The target is a 3-hydroxyacyl-ACP dehydratase from Myxococcia, possibly a single domain of it; enzymes of this family remove water during fatty acid synthesis. The binder is an antibody Fv, a heavy-chain and a light-chain variable domain. Structures and outcomes alike are computed here, and nothing has been measured.

Target sequence: MTDFPPISVLVPHQEPMVLLDRVLVWTPGRVECAFVVRNGERFVEDGLLAAPLTLEHMAQAVATCVGYEAYLDGRGMRVGMIVAIRKFSAFGSAKAVGDELIVRADRDRGNDVLSHFHCEVRDASELFTSATLTLLHSEGLVQKMSSPD

Starting binder: VH: DVQLQESGPSLVKPSQTLSLTCSVTGDPFGLYLVSWIRKFPGNRLEYMGFVITDDITYYNPSLKSRISITRDTSKNQYYLDLNSVTTEDTATYYCANISLRYWGQGTLVTVSA VL: DIVLTQSPATLSVTPGNSVSLSCRASQSVRENLHWYQQKSHESPRLLIKYANTRVSGIPSRFSGSGSGTDFTLSINSVETEDFGMYFCQQAHDIPFTFGGGTKLEIK

Backbone model:
Amino acid sequence: MTDFPPISVLVPHQEPMVLLDRVLVWTPGRVECAFVVRNGERFVEDGLLAAPLTLEHMAQAVATCVGYEAYLDGRGMRVGMIVAIRKFSAFGSAKAVGDELIVRADRDRGNDVLSHFHCEVRDASELFTSATLTLLHSEGLVQKMSSPD
Amino acid sequence: DVQLQESGPSLVKPSQTLSLTCSVTGDPFGLYLVSWIRKFPGNRLEYMGFVITDDITYYNPSLKSRISITRDTSKNQYYLDLNSVTTEDTATYYCANISLRYWGQGTLVTVSA
Amino acid sequence: DIVLTQSPATLSVTPGNSVSLSCRASQSVRENLHWYQQKSHESPRLLIKYANTRVSGIPSRFSGSGSGTDFTLSINSVETEDFGMYFCQQAHDIPFTFGGGTKLEIK
């Protein structure tokens, strides 16, 4: 039914910093996105995804979650700023180049100032990593993050 | 072929701020995920914290509000500030990437009056 | 915080003999346990990741085993360049923590 826009339209990040490939599911306060583990020094070491790097994917899933809400309302890219990592845990087996992973972000609690998101990265049903990220809500438009070009 | 190098003063007085720089080379796609670790006399290692893109940080609670980790992407440099140091902060300080695969050479910082 | 206890603190060995180094975690870290070597005046060097996966370029005489709370680094036929400190490190939960180390020295 619904074709989601490219994630690059939903987040303030610019290429090559957009790490998620597509949105799979969205409801208010909840998103699931897919990505494939890519070969490159940024993503893998000795052919394996470094588990703490999935914090980048989680942060972008949170941005996608709130960014799609603003997109639907026609208000442009009105997103908050992720300010802190509260928890992080790594589980399961190492992930390799070519593995497709699912990142999920769910708003756990919050108010008009702050929201806490529970984030998970999974390989099919296997939990790989989880974290709690804190988003500070923005009152105005967020410009795309500047490229260092 | 990523290389990290710590730089900064080797001697800091108590109550001052310890400030170090990590310079990263050989990172054509921007490994912006730098950790700071220190090794005390007696071989105890402590993970201090890290920064990921968008300047999102994690700090070890043992360091609370004393620690700040920042970066300058135009210089490919990462900064550690540790406020209100005491002699117990004397250690060899390392920067490394977030997975601790690539380490700098380390710099000894002595806190002494 | 997850405490990692390494034993023995010091291990004296004649080159050519084999050794095992122990790391015990205060709670399960699953497979998220890594081993480092640090020689005098050098930075730590990653040897084994995820309990049993040898890093590219690390000699095959190094191997790791274990899961959950009990982990072992094995060095078969110790060579003179292997002497130094060995640390385990858990990456299961933040803050990430290190063991107190085992010093491997010539007998």

Numbering runs sequentially along each chain, so it differs from antibody schemes. Residues without a chain label belong to the target. The site combines a greasy patch (Pro52, Leu53, Leu55, Ile82, Ala84, Ile85), an exposed strand (Lys87 to Ala90) leading into Phe91, and charged loops containing Glu41, Arg42, Glu45 and Asp149. In the starting model, heavy-chain Phe50, Ile52 and Ile56 cover the greasy patch, while the light chain's CDR-L3 pairs with the strand. The starting binder is the first parent, and each round is compared with the parent of the moment.

Round one makes two CDR-H1 replacements, heavy-chain p.Leu31Lys and heavy-chain p.Tyr32Trp. Predicted binding is essentially unchanged, and the parent stays. Leu31 rests against Arg42; Lys31 reaches Arg42 and Met17. Residue 32 has only marginal contact either way. Light-chain Lys49 loses its links to Glu45 and Asp46. A lysine beside a positive arginine probably gains little from charge.

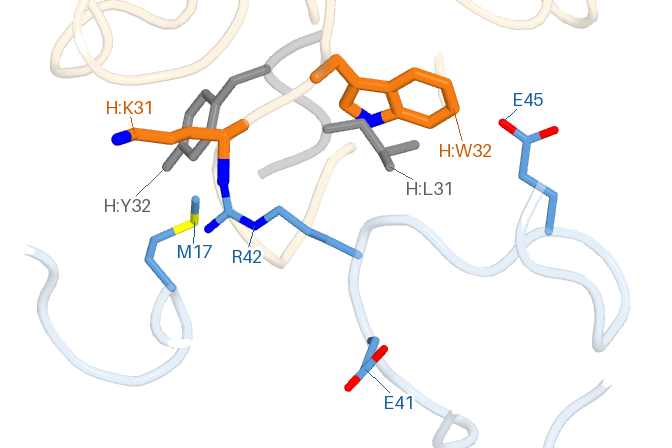
Close-up of heavy-chain p.Leu31Lys and p.Tyr32Trp near target Met17, Glu41, Arg42 and Glu45, with the old side chains gray, the new ones orange and the target's residues blue. Dashes in these pictures mark polar contacts in a single prediction; some don't hold up in repeat predictions, and the text doesn't count them.

Round two joins heavy-chain p.Ile52Gly in CDR-H2 to light-chain p.His92Arg in CDR-L3. The pair is predicted to be strongly damaging, so the parent stays. Ile52 covers Leu55 and Glu56, while His92 hydrogen-bonds to Ala90 and touches Phe91. The model finds no reliable placement for the variant, so its new contacts cannot be read. Glycine removes a whole greasy side chain, a likely part of the cost.

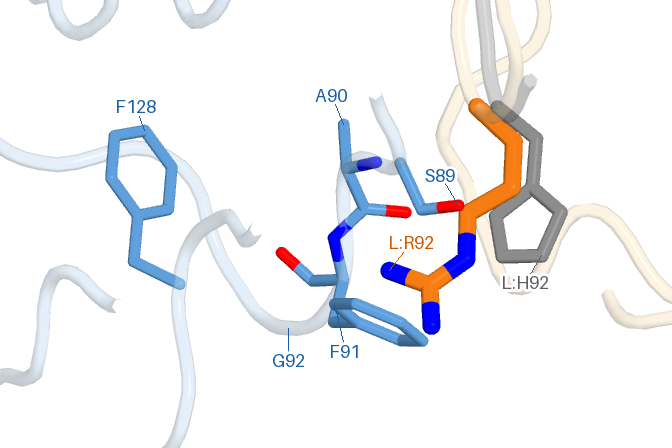
Close-up of light-chain p.His92Arg, laid onto the earlier design's pose, near target Ser89, Ala90, Phe91, Gly92 and Phe128.

Round three combines heavy-chain p.Leu31Pro in CDR-H1 with heavy-chain p.Asn97Phe in CDR-H3. Together they are predicted to be tolerated, with no real change, and the parent stays. Pro31 loses the contact with Arg42, and Phe97 gives up Asn97's hydrogen bond to Glu45 for a marginal touch. Leu31's contact with a charged arginine may simply be worth little.

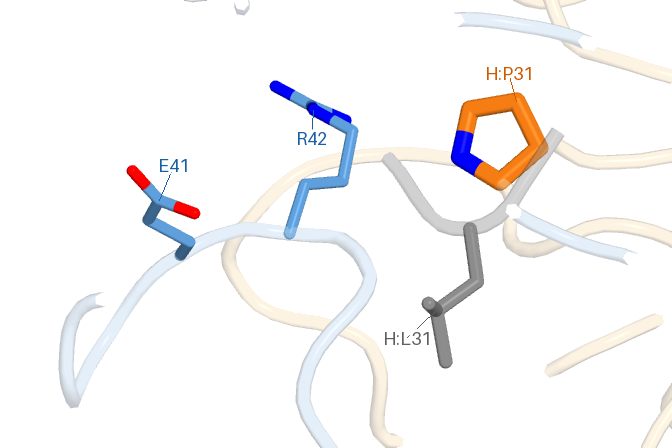
Close-up of heavy-chain p.Leu31Pro near target Glu41 and Arg42.

Round four brings heavy-chain p.Thr53Lys in CDR-H2 and light-chain p.Ala91Phe in CDR-L3. The variant comes out far behind in the prediction; the parent stays. Thr53 hydrogen-bonds to Glu56 through both backbone and side chain, and also touches Met17. Ala91 only grazes Ala90. No dependable complex emerges afterwards. Both newcomers are much larger, so crowding is a plausible cause.

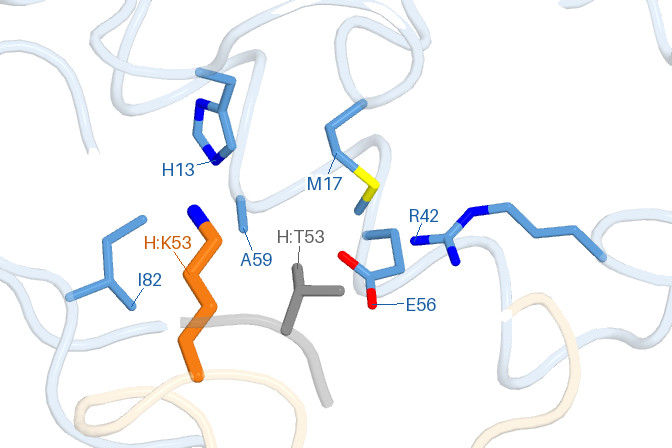
Close-up of heavy-chain p.Thr53Lys, laid onto the earlier design's pose, near target His13, Met17, Arg42, Glu56, Ala59 and Ile82.

Round five alters neighbors in CDR-H2, heavy-chain p.Ile52Asn and heavy-chain p.Thr53His. Predicted binding is greatly reduced, and the parent is kept. At stake are Ile52's cover over Leu55 and Glu56 and Thr53's hydrogen bonds to Glu56. The modelled placement is again unreliable. Polar asparagine is probably a poor match for Leu55, though the histidine may share the blame.

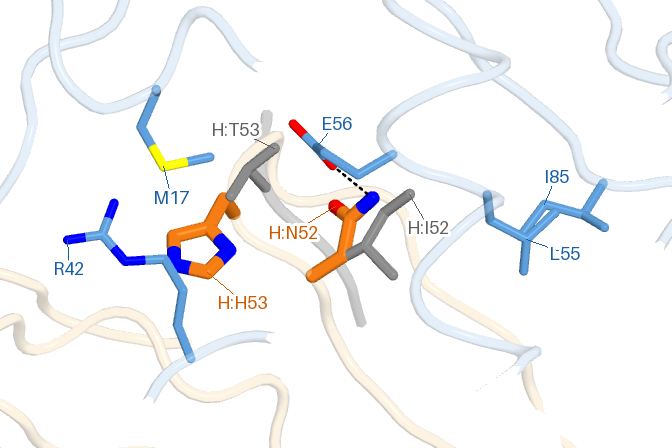
Close-up of heavy-chain p.Ile52Asn and p.Thr53His near target Met17, Arg42, Leu55, Glu56 and Ile85.

Round six pairs light-chain p.Val55His in CDR-L2 with light-chain p.His92Leu in CDR-L3. This, too, is predicted to be severely damaging, and the parent stays. Val55 has only slight contact with Asp46, whereas His92 bonds to Ala90 through both backbone and side chain. The variant's own contacts are too uncertain to describe. Leucine's side chain cannot hydrogen-bond, which may explain part of the loss.

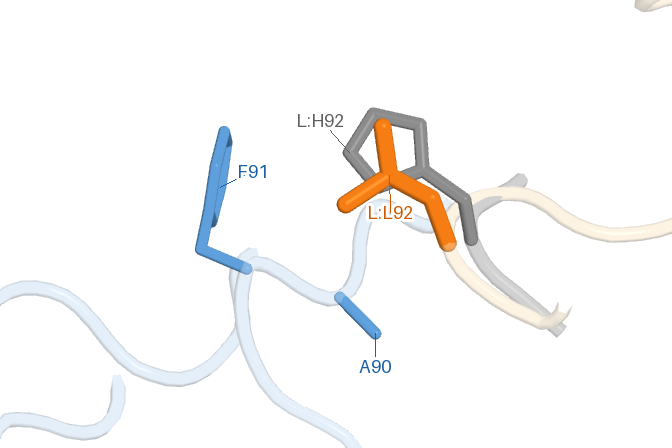
Close-up of light-chain p.His92Leu near target Ala90 and Phe91.

Round seven introduces heavy-chain p.Tyr32Gln in CDR-H1 and heavy-chain p.Ser99Thr in CDR-H3. The pair comes out ahead in the prediction, and both replacements carry forward in a new parent. Gln32 hydrogen-bonds to Glu45, where Tyr32 had only grazed Arg42. Thr99 gives up Ser99's bond to Glu45 and lightly touches Ala50 and Leu53. Elsewhere, heavy-chain Tyr102 gains a hydrogen bond to Glu45, heavy-chain Leu33 reaches Phe43, and light-chain Tyr50 bonds to the backbone of Ser93. Glutamine's polar side chain suits acidic Glu45, but the gain belongs to the pair.

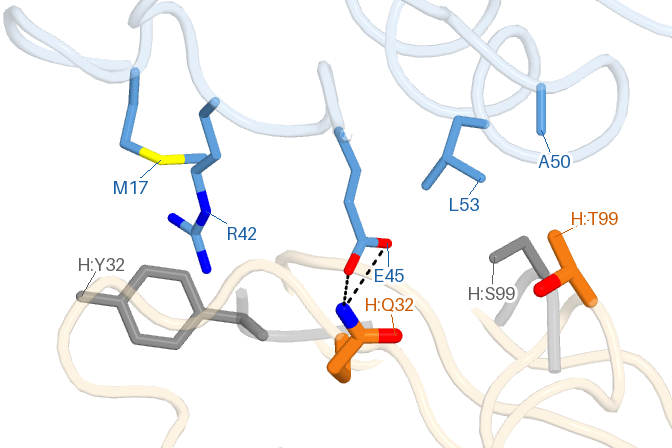
Close-up of heavy-chain p.Tyr32Gln and p.Ser99Thr near target Met17, Arg42, Glu45, Ala50 and Leu53.

Round eight puts heavy-chain p.Leu33Gln in CDR-H1 alongside light-chain p.Ile94Phe in CDR-L3. Predicted binding falls sharply, and the parent stays. Gln33 still touches Phe43 and Leu53 and even hydrogen-bonds to Glu56. Phe94 keeps its backbone pairing with Phe88 but loses side-chain contact with Lys87 and Phe88. Heavy-chain Phe50 and Ile52 also lose Ile85. The weaker greasy contact is a likely factor, and an added hydrogen bond evidently does not make up for it.

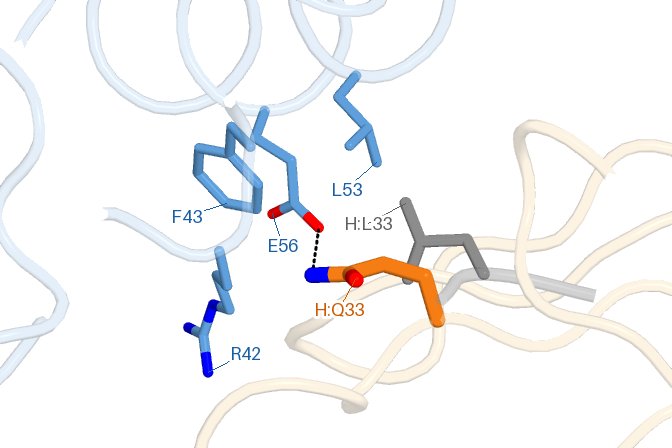
Close-up of heavy-chain p.Leu33Gln near target Arg42, Phe43, Leu53 and Glu56.

Round nine couples heavy-chain p.Thr57Asp in CDR-H2 with light-chain p.Arg30Leu in CDR-L1. The combination is predicted to be highly damaging, leaving the parent in place. Thr57 pairs backbone to backbone with Ile85; Arg30 lies against Phe91 and hydrogen-bonds to its backbone. No trustworthy placement replaces these contacts. Leucine cannot make Arg30's side-chain hydrogen bond, a plausible part of the loss.

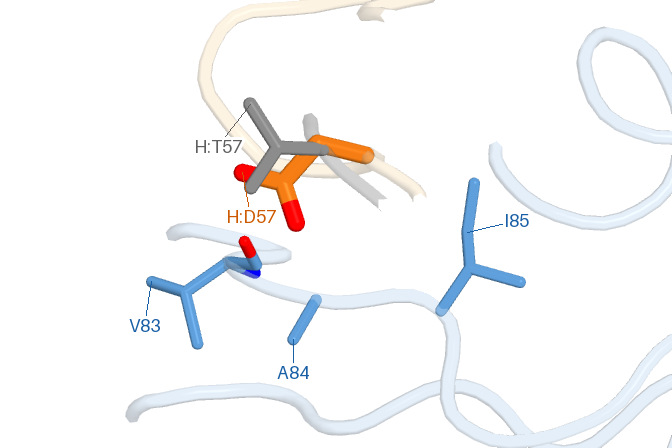
Close-up of heavy-chain p.Thr57Asp, laid onto the earlier design's pose, near target Val83, Ala84 and Ile85.

Round ten tries heavy-chain p.Leu33Ile in CDR-H1 with heavy-chain p.Thr53Asn in CDR-H2. Despite their modest look, they fall far behind in the prediction, and the parent remains. Ile33 keeps Phe43 but loses Leu53 and Glu56. Asn53 hydrogen-bonds to Arg42 and Glu56, yet the whole pose shifts, costing heavy-chain Ile52 its contacts with Leu55 and Ile85. Isoleucine is as greasy as leucine but differently branched, so shape may matter here.

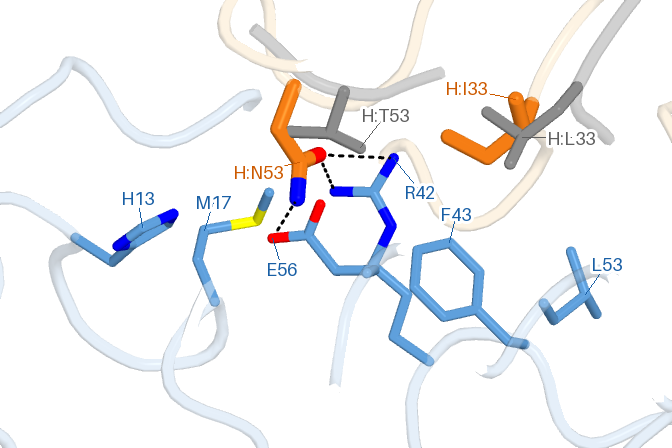
Close-up of heavy-chain p.Leu33Ile and p.Thr53Asn near target His13, Met17, Arg42, Phe43, Leu53 and Glu56.

Round eleven sets heavy-chain p.Leu33Phe in CDR-H1 beside light-chain p.Asp93Pro in CDR-L3. Predicted binding is heavily reduced; the parent stays. Leu33 touches Phe43, Leu53 and Glu56, and Asp93 hydrogen-bonds to Ser89. The variant has no clear modelled position. Proline's side chain cannot hydrogen-bond to Ser89, which may contribute, as may phenylalanine's extra bulk.

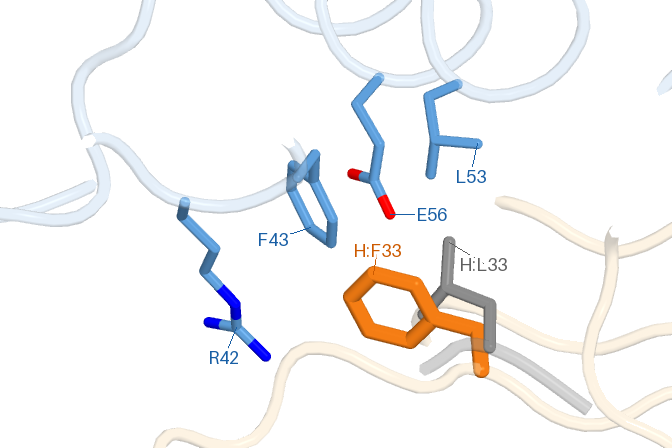
Close-up of heavy-chain p.Leu33Phe, laid onto the earlier design's pose, near target Arg42, Phe43, Leu53 and Glu56.

Round twelve applies heavy-chain p.Leu31Gly in CDR-H1 and heavy-chain p.Asp54Arg in CDR-H2. Together they are predicted to be advantageous, and both join the earlier two in a new parent. Gly31 makes a backbone hydrogen bond to Arg42, where Leu31 had only light contacts. Arg54 trades Asp54's hydrogen bond to His13 for contact with Pro12 and His13. Nearby, heavy-chain Thr53 touches Asp149, and heavy-chain Arg71 forms a salt bridge with it. The longer side chain at 54 may simply cover more surface; the two effects are not separated.

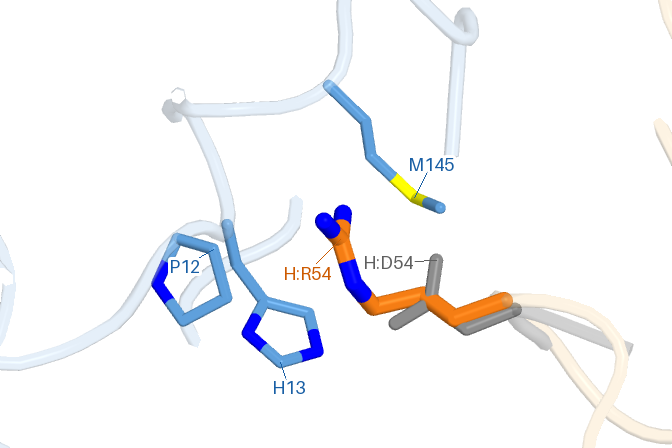
Close-up of heavy-chain p.Asp54Arg near target Pro12, His13 and Met145.

Round thirteen reshapes CDR-H2 with heavy-chain p.Phe50Leu and heavy-chain p.Ile56Tyr. It comes out behind in the prediction, by a plain margin, and the parent holds. Phe50 lies firmly against Leu55 and Ile85, while Leu50 only skims them. Tyr56 swaps Ile82, Ala84 and Ile85 for Ala59 and Val83. Leucine is smaller than phenylalanine and probably fills the patch less well.

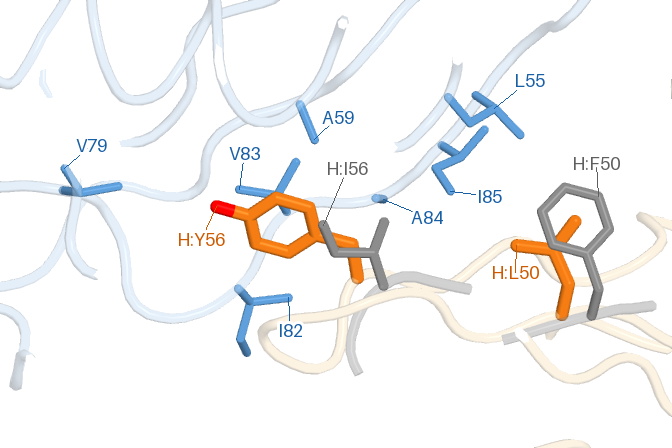
Close-up of heavy-chain p.Phe50Leu and p.Ile56Tyr near target Leu55, Ala59, Val79, Ile82, Val83, Ala84 and Ile85.

Round fourteen combines heavy-chain p.Phe29Ile in CDR-H1 with heavy-chain p.Arg54Phe in CDR-H2. Predicted binding is about unchanged, so the parent stays. Ile29 keeps Arg42 but loses Gly40 and Glu41. Phe54 leaves Pro12 and His13 for Glu15, and the salt bridge between heavy-chain Arg71 and Asp149 disappears. The contacts do not explain why these losses cost so little.

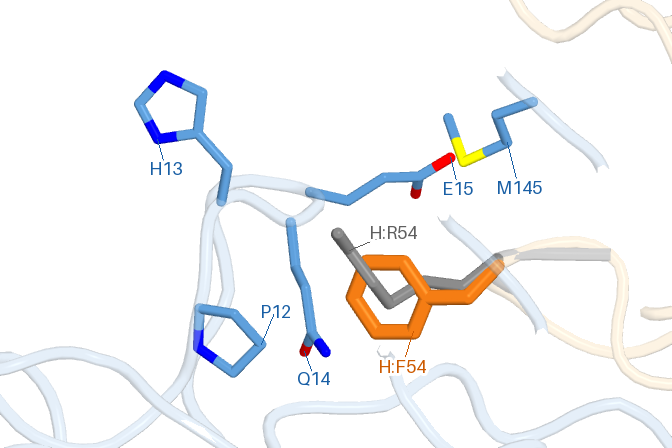
Close-up of heavy-chain p.Arg54Phe near target Pro12, His13, Gln14, Glu15 and Met145.

Round fifteen changes the light chain twice, with p.Tyr50Val in CDR-L2 and p.Ile94Tyr in CDR-L3. The result is predicted to be strongly damaging, and the parent stays. Tyr50 touches Ser93 and hydrogen-bonds to its backbone; Ile94 covers Lys87 and Phe88 and pairs with Phe88's backbone. The complex is no longer placed with any certainty. Valine cannot supply Tyr50's side-chain hydrogen bond, one possible cause.

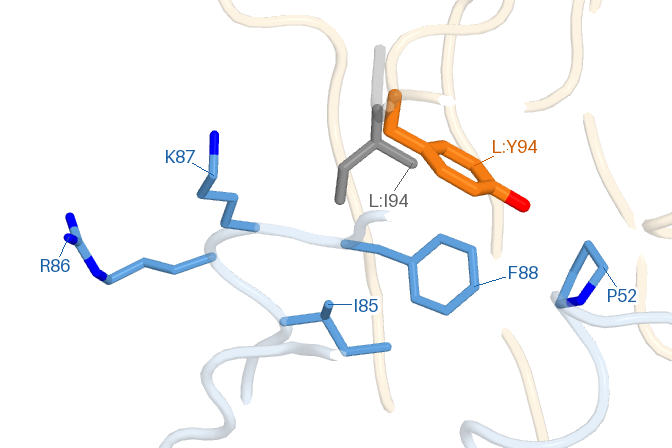
Close-up of light-chain p.Ile94Tyr near target Pro52, Ile85, Arg86, Lys87 and Phe88.

Round sixteen returns to heavy-chain p.Ile56Tyr, now with light-chain p.Ile94Asp. Predicted binding drops severely, and the parent stays. Ile56 covers Ile82, Ala84 and Ile85, and Ile94 covers Lys87 and Phe88; neither set can be traced in the uncertain variant model. An acid could attract Lys87 but is a poor match for greasy Phe88, which may be part of the trouble.

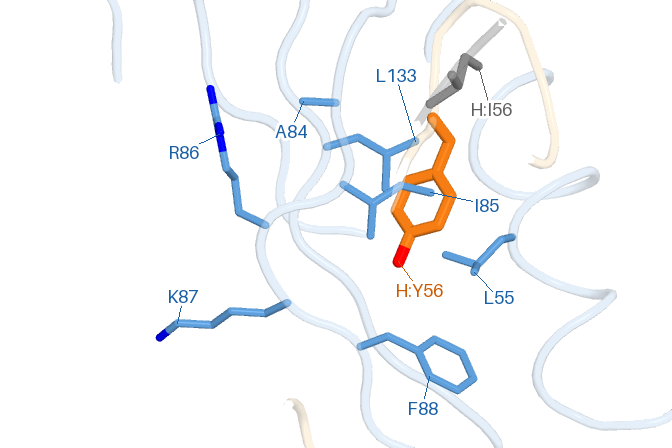
Close-up of heavy-chain p.Ile56Tyr, laid onto the earlier design's pose, near target Leu55, Ala84, Ile85, Arg86, Lys87, Phe88 and Leu133.

The best design overall is the parent formed in round twelve. It carries heavy-chain p.Leu31Gly, p.Tyr32Gln, p.Asp54Arg and p.Ser99Thr, and is predicted to bind far better than the starting binder.

Final binder: VH: DVQLQESGPSLVKPSQTLSLTCSVTGDPFGGQLVSWIRKFPGNRLEYMGFVITRDITYYNPSLKSRISITRDTSKNQYYLDLNSVTTEDTATYYCANITLRYWGQGTLVTVSA VL: DIVLTQSPATLSVTPGNSVSLSCRASQSVRENLHWYQQKSHESPRLLIKYANTRVSGIPSRFSGSGSGTDFTLSINSVETEDFGMYFCQQAHDIPFTFGGGTKLEIK

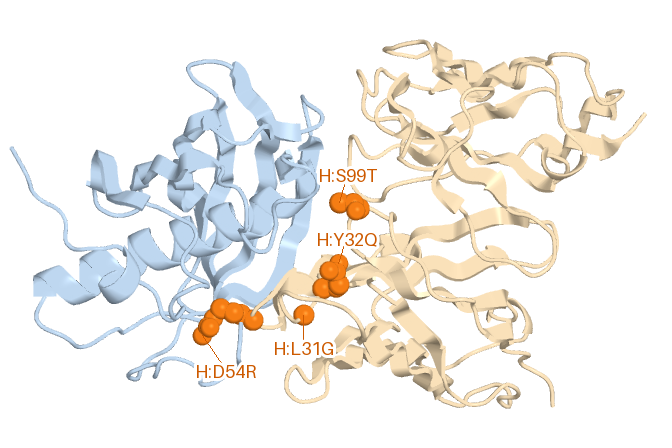
The whole final complex, with the target pale blue, the binder pale orange and the side chains that differ from the start shown as orange spheres.

The predictions favor a binder that keeps greasy side chains over the greasy patch: heavy-chain Leu33, Phe50, Ile52 and Ile56. Every replacement tried at these positions sits in a losing pair, including greasy ones, so shape seems to matter along with polarity. Heavy-chain Thr53, small and hydrogen-bonded to Glu56, is best left alone, since lysine, histidine and asparagine all appear in heavy losses. On the light chain, the predictions favor keeping Ile94 against Lys87 and Phe88, His92 bonded to Ala90, and the polar contacts of Arg30, Tyr50 and Asp93. Because these replacements came in pairs, individual blame remains uncertain. The rim is more forgiving. Heavy-chain position 31 accepts lysine or proline without clear change, and glycine belongs to a winning pair. A hydrogen-bonding glutamine at 32 suits Glu45, and at 54 either arginine or phenylalanine serves in the pairs tried. What to avoid is polar or charged groups facing the greasy patch, and extra bulk where the fit is already close.